# Shaping a nanobody against a streptococcal bacteriocin immunity protein

A lone tryptophan stands out among the helices that form this binding site on the target, a bacteriocin immunity protein from Streptococcus. The binder is a nanobody, with three variable loops (CDR1 to CDR3) on a framework.

Target sequence, possibly a single domain: MPQSKNEQDKKVLSVVQELSQLLIGYKYDEAWGKAGELSGLLKNTESLTLPSYMLDMLKQHLKSYYYQQEQVNKSHKAQLAIGHKLEDFQ

Starting nanobody: EVQLVESGGGLVQPGGSLTLSCAASGSTFSSMIMAWYRQAPGKKRELVAGINFFGQTTYMDSVKGRFTISRDNAKNSVYLQMNSLRAEDTAVYYCAALDLPPSFNFYWGQGTLVTVSS

A model of the two together, with the target as the first chain:
């Protein structure tokens, strides 16, 4: 049985919250994977009842995700994220 | 690019209240995750509270029930309401703004000092 639209909206919100918590906690590799999960949920938005401006904002943030997946290795991505940590703090 | 300016820090008695404000410049505020961190002397910076662009919140355990984070997208601002303040809440408080992957941009304010003392 397909999930109800309310349950699908809740799944998107749950994934966004998990992604937010991972970023706040500096867990960038896990955040990268969670963003992939989110973009998968957003491939077909017909079953979602979240406001369209929210869905558009999420899609805009993730639109380059698939383009960059095969061109960005984990080491380069991790080094870039680490370079912004405590050194940006002065 | 986002610039963040905190305000509202100061000296307050134990049990007192204080509201921190963080004004953001930049057109992307409404799509960013906002957070407050704090750093006491000799300690590592720690998360205090976070709020995402859907308004969902996260709090560290020691402030839960006492602190409230909120955002006002029309004013490009985030707030931290601090109630029932304790000496251990004394720290420099920093506003932060975070992008979603793949950019991973992380922006910091300059900090505002909160001192809780008799």
């Amino acid at each position: 049985m397909p999930q109800s639209k309310n349950e699908q909206d809740k799944k998107v919100l749950s994934v966004v919250q998990e992604l937010s918590q991972l970023l706040i906690g500096y867990k960038y590799d896990e955040a990268w994977g969670k963003a992939g999960e989110l973009s998968g949920l957003l491939k077909n938005t017909e079953s979602l009842t979240l406001p369209s401006y929210m869905l558009d904002m999420l899609k805009q943030h993730l639109k380059s995700y698939y383009y960059q997946q095969e061109q960005v290795n984990k080491s380069h991505k991790a080094q870039l994220a680490i370079g912004h940590k405590l050194e940006d703090f002065q | 690019e986002v610039q963040l300016v905190e305000s509202g820090g100061g000296l307050v008695q134990p049990g007192g209240s204080l509201t921190l404000s963080c004004a953001a410049s930049g057109s992307t505020f409404s799509s960013m995750i906002m957070a407050w961190y704090r750093q006491a002397p000799g300690k590592k910076r720690e998360l205090v509270a976070g709020i995402n662009f859907f308004g969902q919140t996260t709090y560290m355990d020691s402030v839960k029930g006492r602190f409230t984070i909120s955002r006002d997208n029309a004013k490009n601002s985030v707030y931290l309401q601090m109630n029932s303040l304790r000496a251990e809440d004394t720290a420099v408080y920093y506003c932060a703004a975070l992008d979603l992957p793949p950019s991973f941009n992380f922006y910091w304010g300059q900090g505002t000092l909160v001192t809780v003392s008799s």

Nothing was tested experimentally; all structures and binding effects are a model's predictions. Numbering is sequential along each chain, not by an antibody scheme. Each round makes swaps in the incumbent, the best nanobody so far, and is judged against it.

## Round 1: D to W at position 99, L to F at position 100

What do two aromatic rings do in CDR3?

They are predicted to stabilize the complex, and both carry forward. F100 keeps leucine's contacts with target L19 and H61 and adds L23, A31, W32 and A35. W99 meets target Q60 and H61, whereas aspartate only grazed L23. Broader nonpolar packing may outweigh two lost hydrogen bonds to target Q17, though neither swap is isolated.

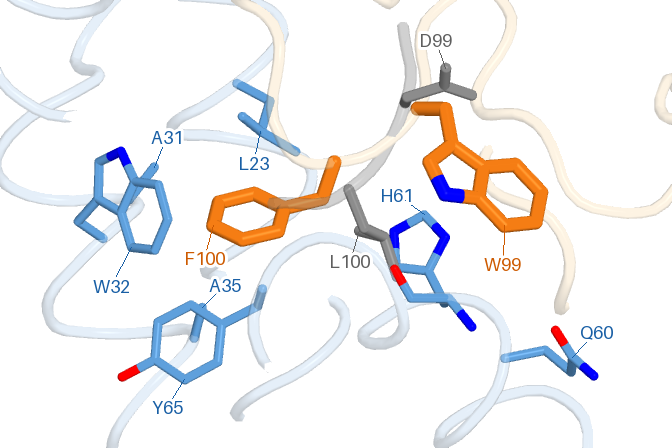
W99 and F100 near target L23, W32 and H61, with old side chains gray, new ones orange and target residues blue. These views use one predicted model apiece and draw its polar contacts as dashes; the text follows the consensus of the predictions, so the two can differ.

## Round 2: S to F at position 31, F to L at position 100

What if CDR1 gains a ring while CDR3 loses one?

The exchange is predicted to be tolerated, and the incumbent stays. L100 retains only target L19, while F31 trades serine's glancing contact with target H61 for M54 and M57. Gain and loss may cancel.

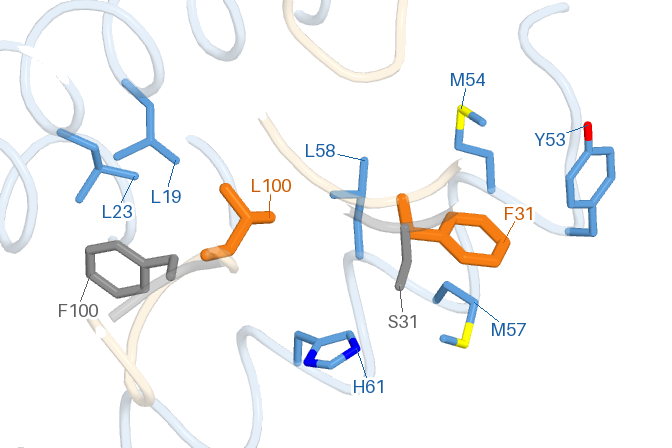
F31 and L100 near target L19, M54 and M57.

## Round 3: F to Y at position 54, L to H at position 98

How does added polarity in CDR2 and CDR3 fare?

It is predicted to be severely damaging, and no reliable binding pose emerges. In the incumbent, F54 nestles among target L13, V16, M54 and L58, and L98 rests on target L23. Burying polar groups against these greasy surfaces is plausibly costly.

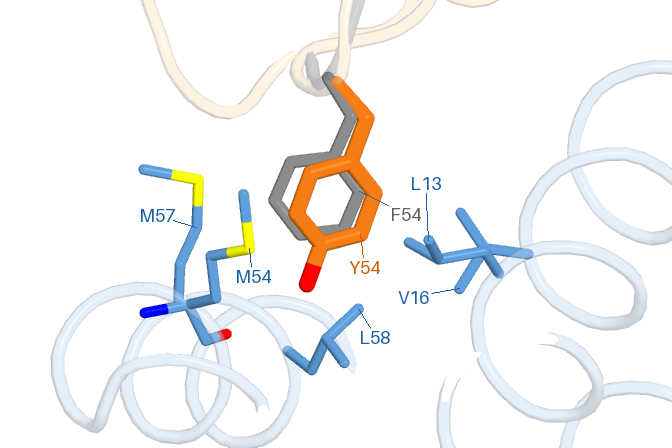
Y54 overlaid on the earlier pose, near target L13, V16 and L58.

## Round 4: F to Y at position 53, F to L at position 54

What follows from replacing both CDR2 phenylalanines?

This is predicted to destabilize the complex greatly, leaving its geometry uncertain. F53 lay against target M57, L58 and H61, beside the patch binder F54 covers. The added hydroxyl, the smaller leucine or both may fit poorly.

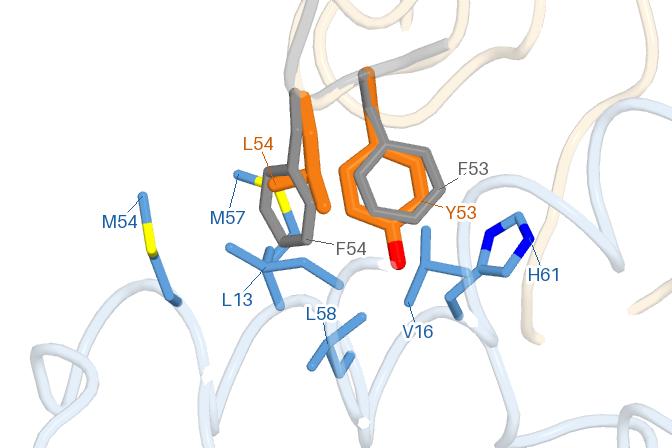
Y53 and L54 overlaid on the earlier pose, near target M57 and L58.

## Round 5: G to M at position 50, N to H at position 52

How does extra bulk early in CDR2 play out?

Heavy damage is predicted, with no dependable pose. G50 skimmed target I24, and N52 hydrogen-bonded to target S20. Larger side chains may crowd this close approach to the helix.

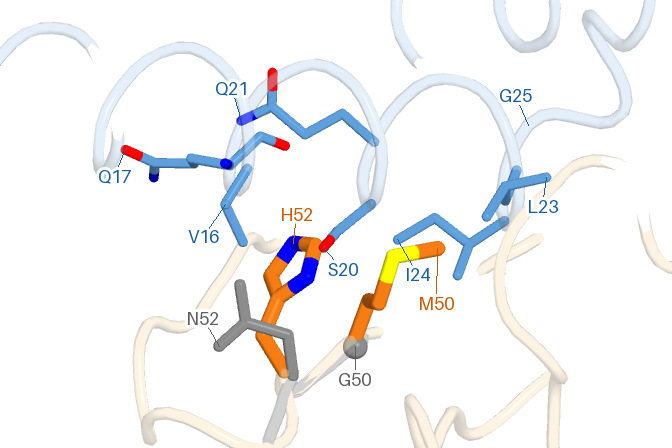
M50 and H52 overlaid on the earlier pose, near target S20 and I24.

## Round 6: Q to H at position 56, L to W at position 98

What happens when rings replace these CDR2 and CDR3 side chains?

They are predicted to be very damaging, and the nanobody cannot be placed reliably. Q56 hydrogen-bonded to the backbone of target L13, and L98 touched target L23. Histidine may lack glutamine's reach, and tryptophan may lack room.

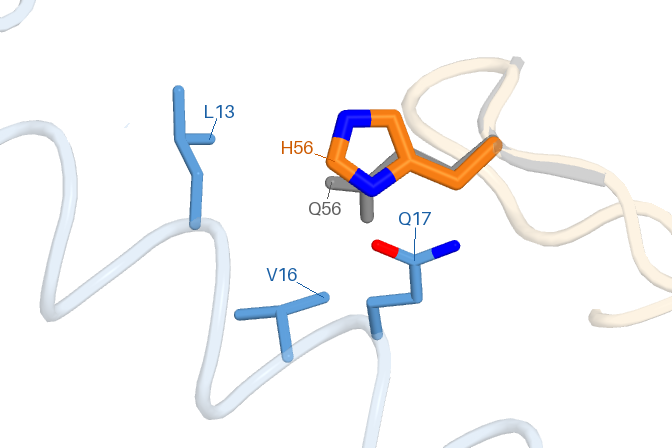
H56 overlaid on the earlier pose, near target L13 and Q17.

## Round 7: I to T at position 33, F to D at position 54

What do a CDR1 hydroxyl and a CDR2 charge bring?

Strong destabilization is predicted, without a trustworthy pose. I33 leaned on target S20, and F54 covered the hydrophobic patch around target V16. Aspartate would probably shed water there without a compensating partner, though threonine may also contribute.

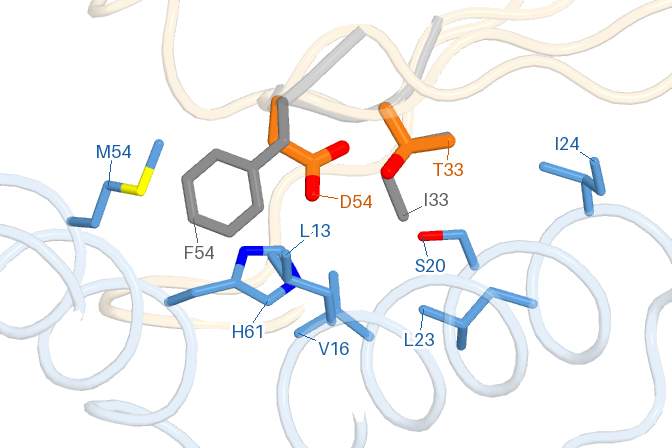
T33 and D54 overlaid on the earlier pose, near target V16 and S20.

## Round 8: T to H at position 58, W to L at position 99

What comes of a larger CDR2 residue and a smaller CDR3 one?

The pair is predicted to destabilize the complex sharply. H58 keeps threonine's hydrogen bond to target Q21 but loses I24. L99 gives up tryptophan's contacts with target Q60 and H61, and binder F53 also leaves H61. Thinner packing may explain the drop.

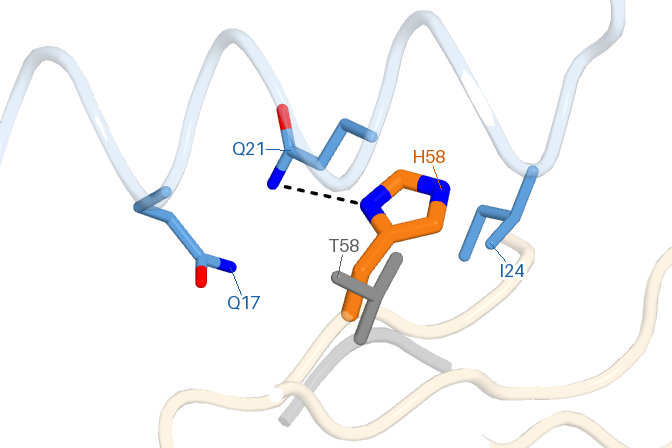
H58 near target Q17, Q21 and I24.

## Round 9: F to M at position 53, F to W at position 100

How do a flexible CDR2 side chain and a bigger CDR3 ring compare?

Together they are predicted to be tolerated, without displacing the incumbent. M53 keeps target M57 but loses L58 and H61. W100 leaves the target's W32 region for V16 and L38 and hydrogen-bonds to H61, perhaps compensating.

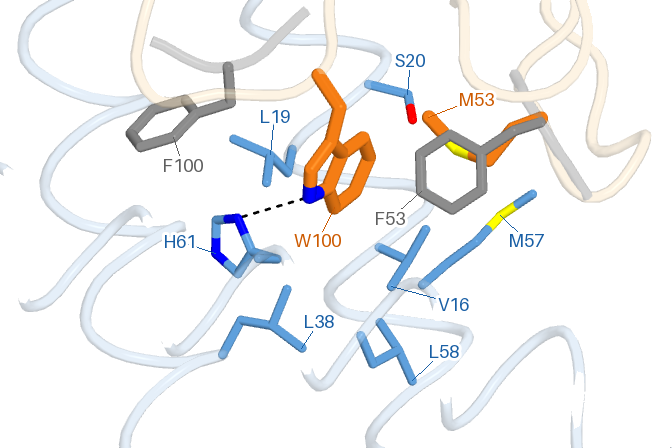
M53 and W100 near target L38, M57 and H61.

## Round 10: Q to Y at position 56, S to W at position 103

What if aromatics replace polar residues in CDR2 and CDR3?

The change is predicted to be damaging. W103 reaches target W32, where serine had no lasting partner, but Y56 loses the hydrogen bond to target L13's backbone. Binder N52 also switches from target S20 to Q17. The new packing may not repay that rearrangement.

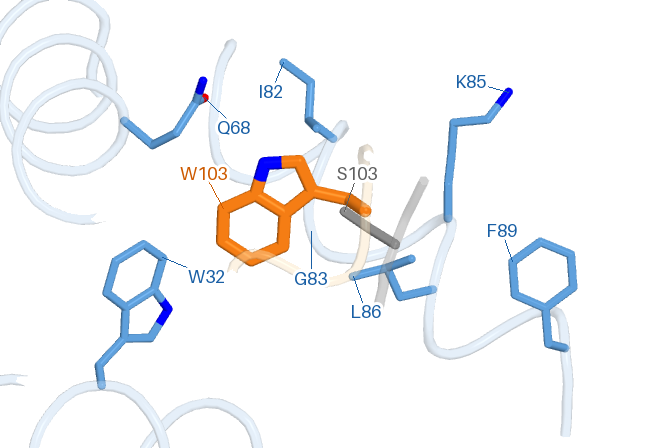
W103 near target W32 and Q68.

## Round 11: F to Y at position 53, P to W at position 102

How do a CDR2 hydroxyl and a bulkier CDR3 fare?

They are predicted to be highly damaging, leaving the pose unresolved. P102 sat against target L23 and Y28, and its rigidity may shape the loop. Y53 again brings polarity toward target M57 and L58.

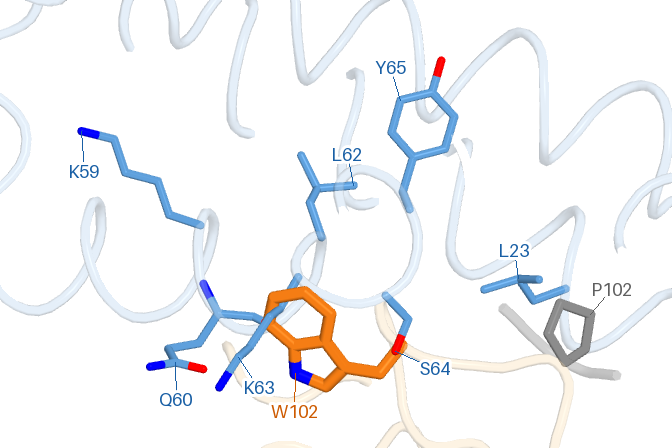
W102 overlaid on the earlier pose, with target L23, S64 and Y65.

## Round 12: F to S at position 53, P to H at position 101

What does shrinking a CDR2 residue while removing a CDR3 proline do?

It is predicted to destabilize the complex severely, and no credible pose results. Serine probably cannot replace phenylalanine's packing against target M57, L58 and H61. P101 touched target S64, but its share of the effect is unknown.

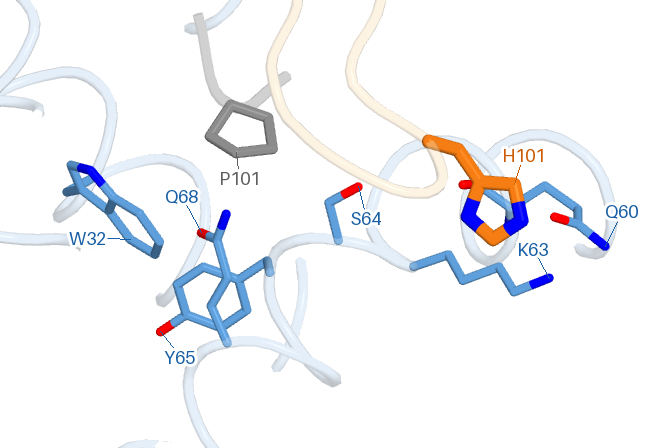
H101 overlaid on the earlier pose, near target S64 and Y65.

## Round 13: P to L at position 101, F to P at position 104

What if a proline moves along CDR3?

The move is predicted to be advantageous, and both swaps join the incumbent. L101 touches target S64 as proline did, and binder position 104 has no stable partner before or after, so direct contacts explain little. The loop may settle differently: F100 trades target L23 for L38, P102 gains target W32, and W99 leaves target H61.

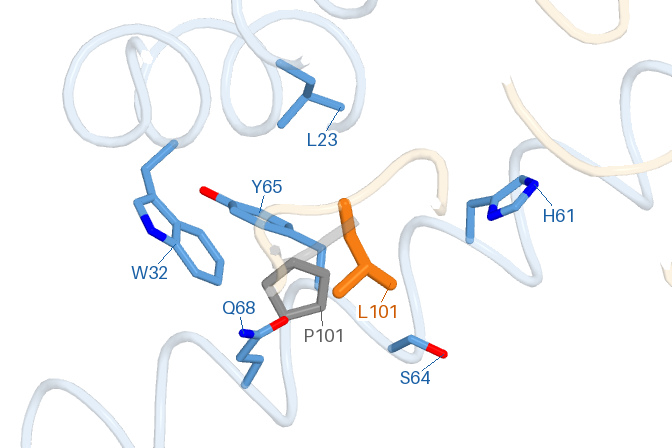
L101 near target H61, S64 and Y65.

## Round 14: S to T at position 103, N to R at position 105

Do an added methyl group and a positive charge in CDR3 matter?

They are predicted to be tolerated, and the incumbent stands. T103 brushes target Q68 instead of Y28, while R105, like asparagine, finds no consistent partner. Both seem peripheral in this pose.

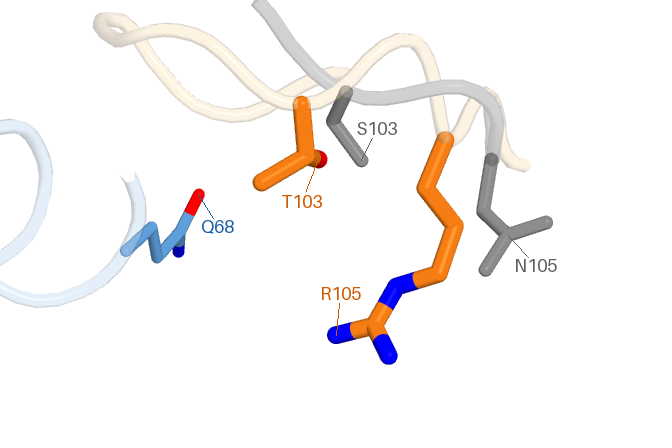
T103 and R105 with target Q68.

## Round 15: Q to Y at position 56, P to E at position 102

How does a CDR2 tyrosine combine with a CDR3 acid?

The combination is predicted to destabilize the complex. Y56 rests against target L13 and Q17 without glutamine's hydrogen bonds. E102 hydrogen-bonds to target S64 but surrenders proline's packing against L23, Y28 and W32. Either loss could be responsible.

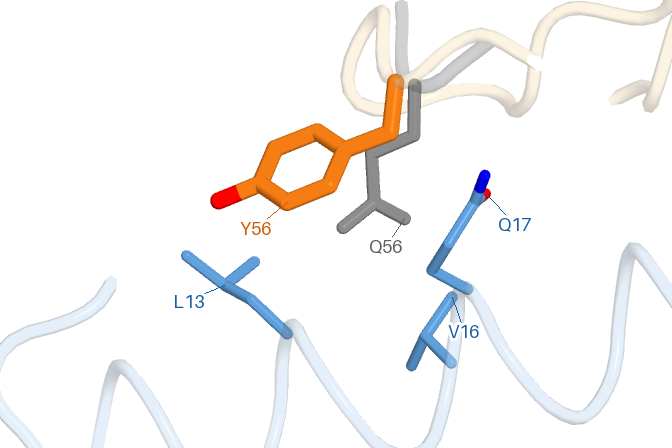
Y56 near target L13, V16 and Q17.

## Round 16: W to D at position 99, S to T at position 103

What happens when CDR3 regains its aspartate alongside a threonine?

This is predicted to stabilize the complex, and both swaps are kept. Where serine only grazed target Y28, T103 hydrogen-bonds to target W32 and, through its own backbone, to Q68. D99, like the outgoing tryptophan, merely skims target L23. Since threonine brought no net gain in round 14, removing tryptophan may help the loop position it.

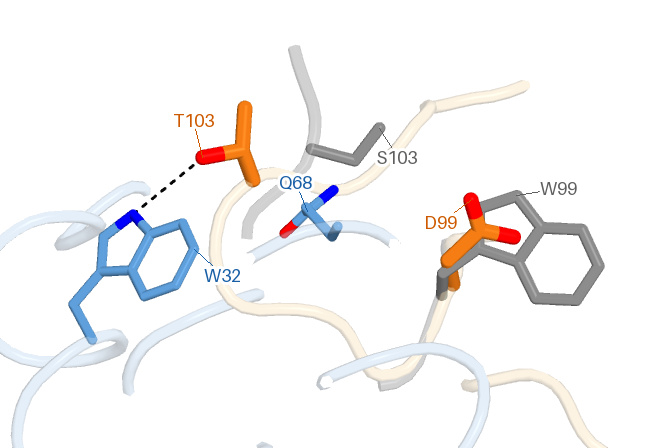
D99 and T103 with target W32 and Q68, the old binder overlaid on the new pose.

## Round 17: L to I at position 98, L to Y at position 101

How does reshaping two CDR3 leucines turn out?

It is predicted to be damaging. I98 loosens contact with target L23 and I24, Y101 loses target Y65, and binder T103 drops its hydrogen bond to target W32. Shape seems to matter here as well as hydrophobicity.

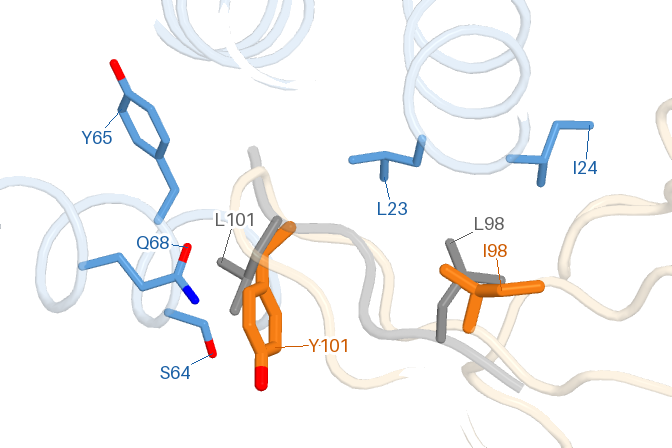
I98 and Y101 near target L23, I24 and Y65.

## Round 18: F to L at position 100, F to W at position 106

What if one CDR3 phenylalanine shrinks and another grows?

Marked destabilization is predicted, and the pose shifts. L100 loses target V16, L19 and L38, though its backbone bonds to S64. W106 keeps target Y26 and adds I24. Lost anchoring is plausible, but leucine was tolerated alongside another swap in round 2, so it cannot be singled out.

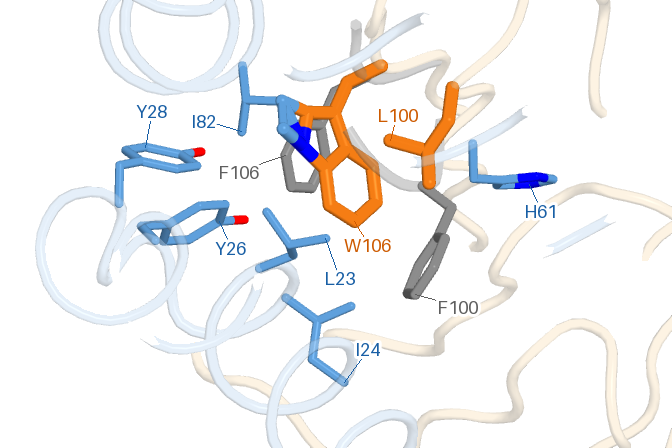
L100 and W106 near target I24, Y26 and H61, the old binder overlaid on the new pose.

## The resulting design

The overall best comes from round 16: EVQLVESGGGLVQPGGSLTLSCAASGSTFSSMIMAWYRQAPGKKRELVAGINFFGQTTYMDSVKGRFTISRDNAKNSVYLQMNSLRAEDTAVYYCAALDFLPTPNFYWGQGTLVTVSS

It differs from the start by F100, L101, T103 and P104, all in CDR3, and is predicted to form a far more stable complex.

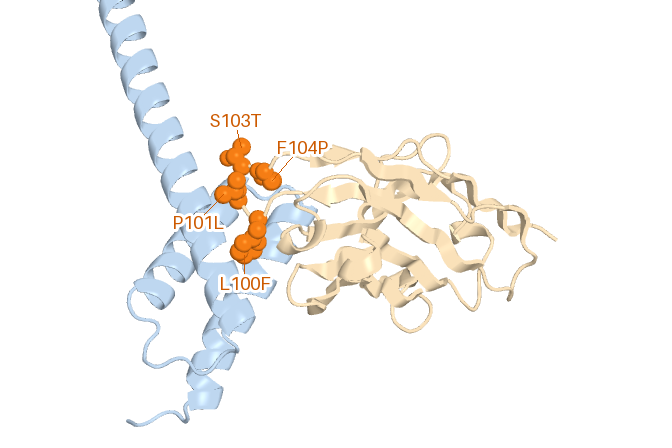
The final complex, with the target pale blue, the binder pale orange and changed side chains as orange spheres.

## What this target wants from a binder

The predictions favor hydrophobic anchors bordered by hydrogen bonds, although paired swaps leave individual contributions uncertain. In CDR2, F53 and F54 cover the patch around target V16 and M57, while N52, Q56 and T58 bond along the target helix from L13 to Q21. Framework Y37 and L47 hold target I24.

In CDR3, they favor L98 against target L23 and I24, an aromatic at position 100 between target L19 and H61, and L101 against target Y65. Compact P102 and hydrogen-bonding T103 engage target W32 and Q68, while P104 and F106 cover target Y28 and Y26, respectively.

The same predictions argue against polar residues at binder positions 53, 54 and 98, extra bulk at 50 and 52, rings at 56, and replacing F54, L98 or P102.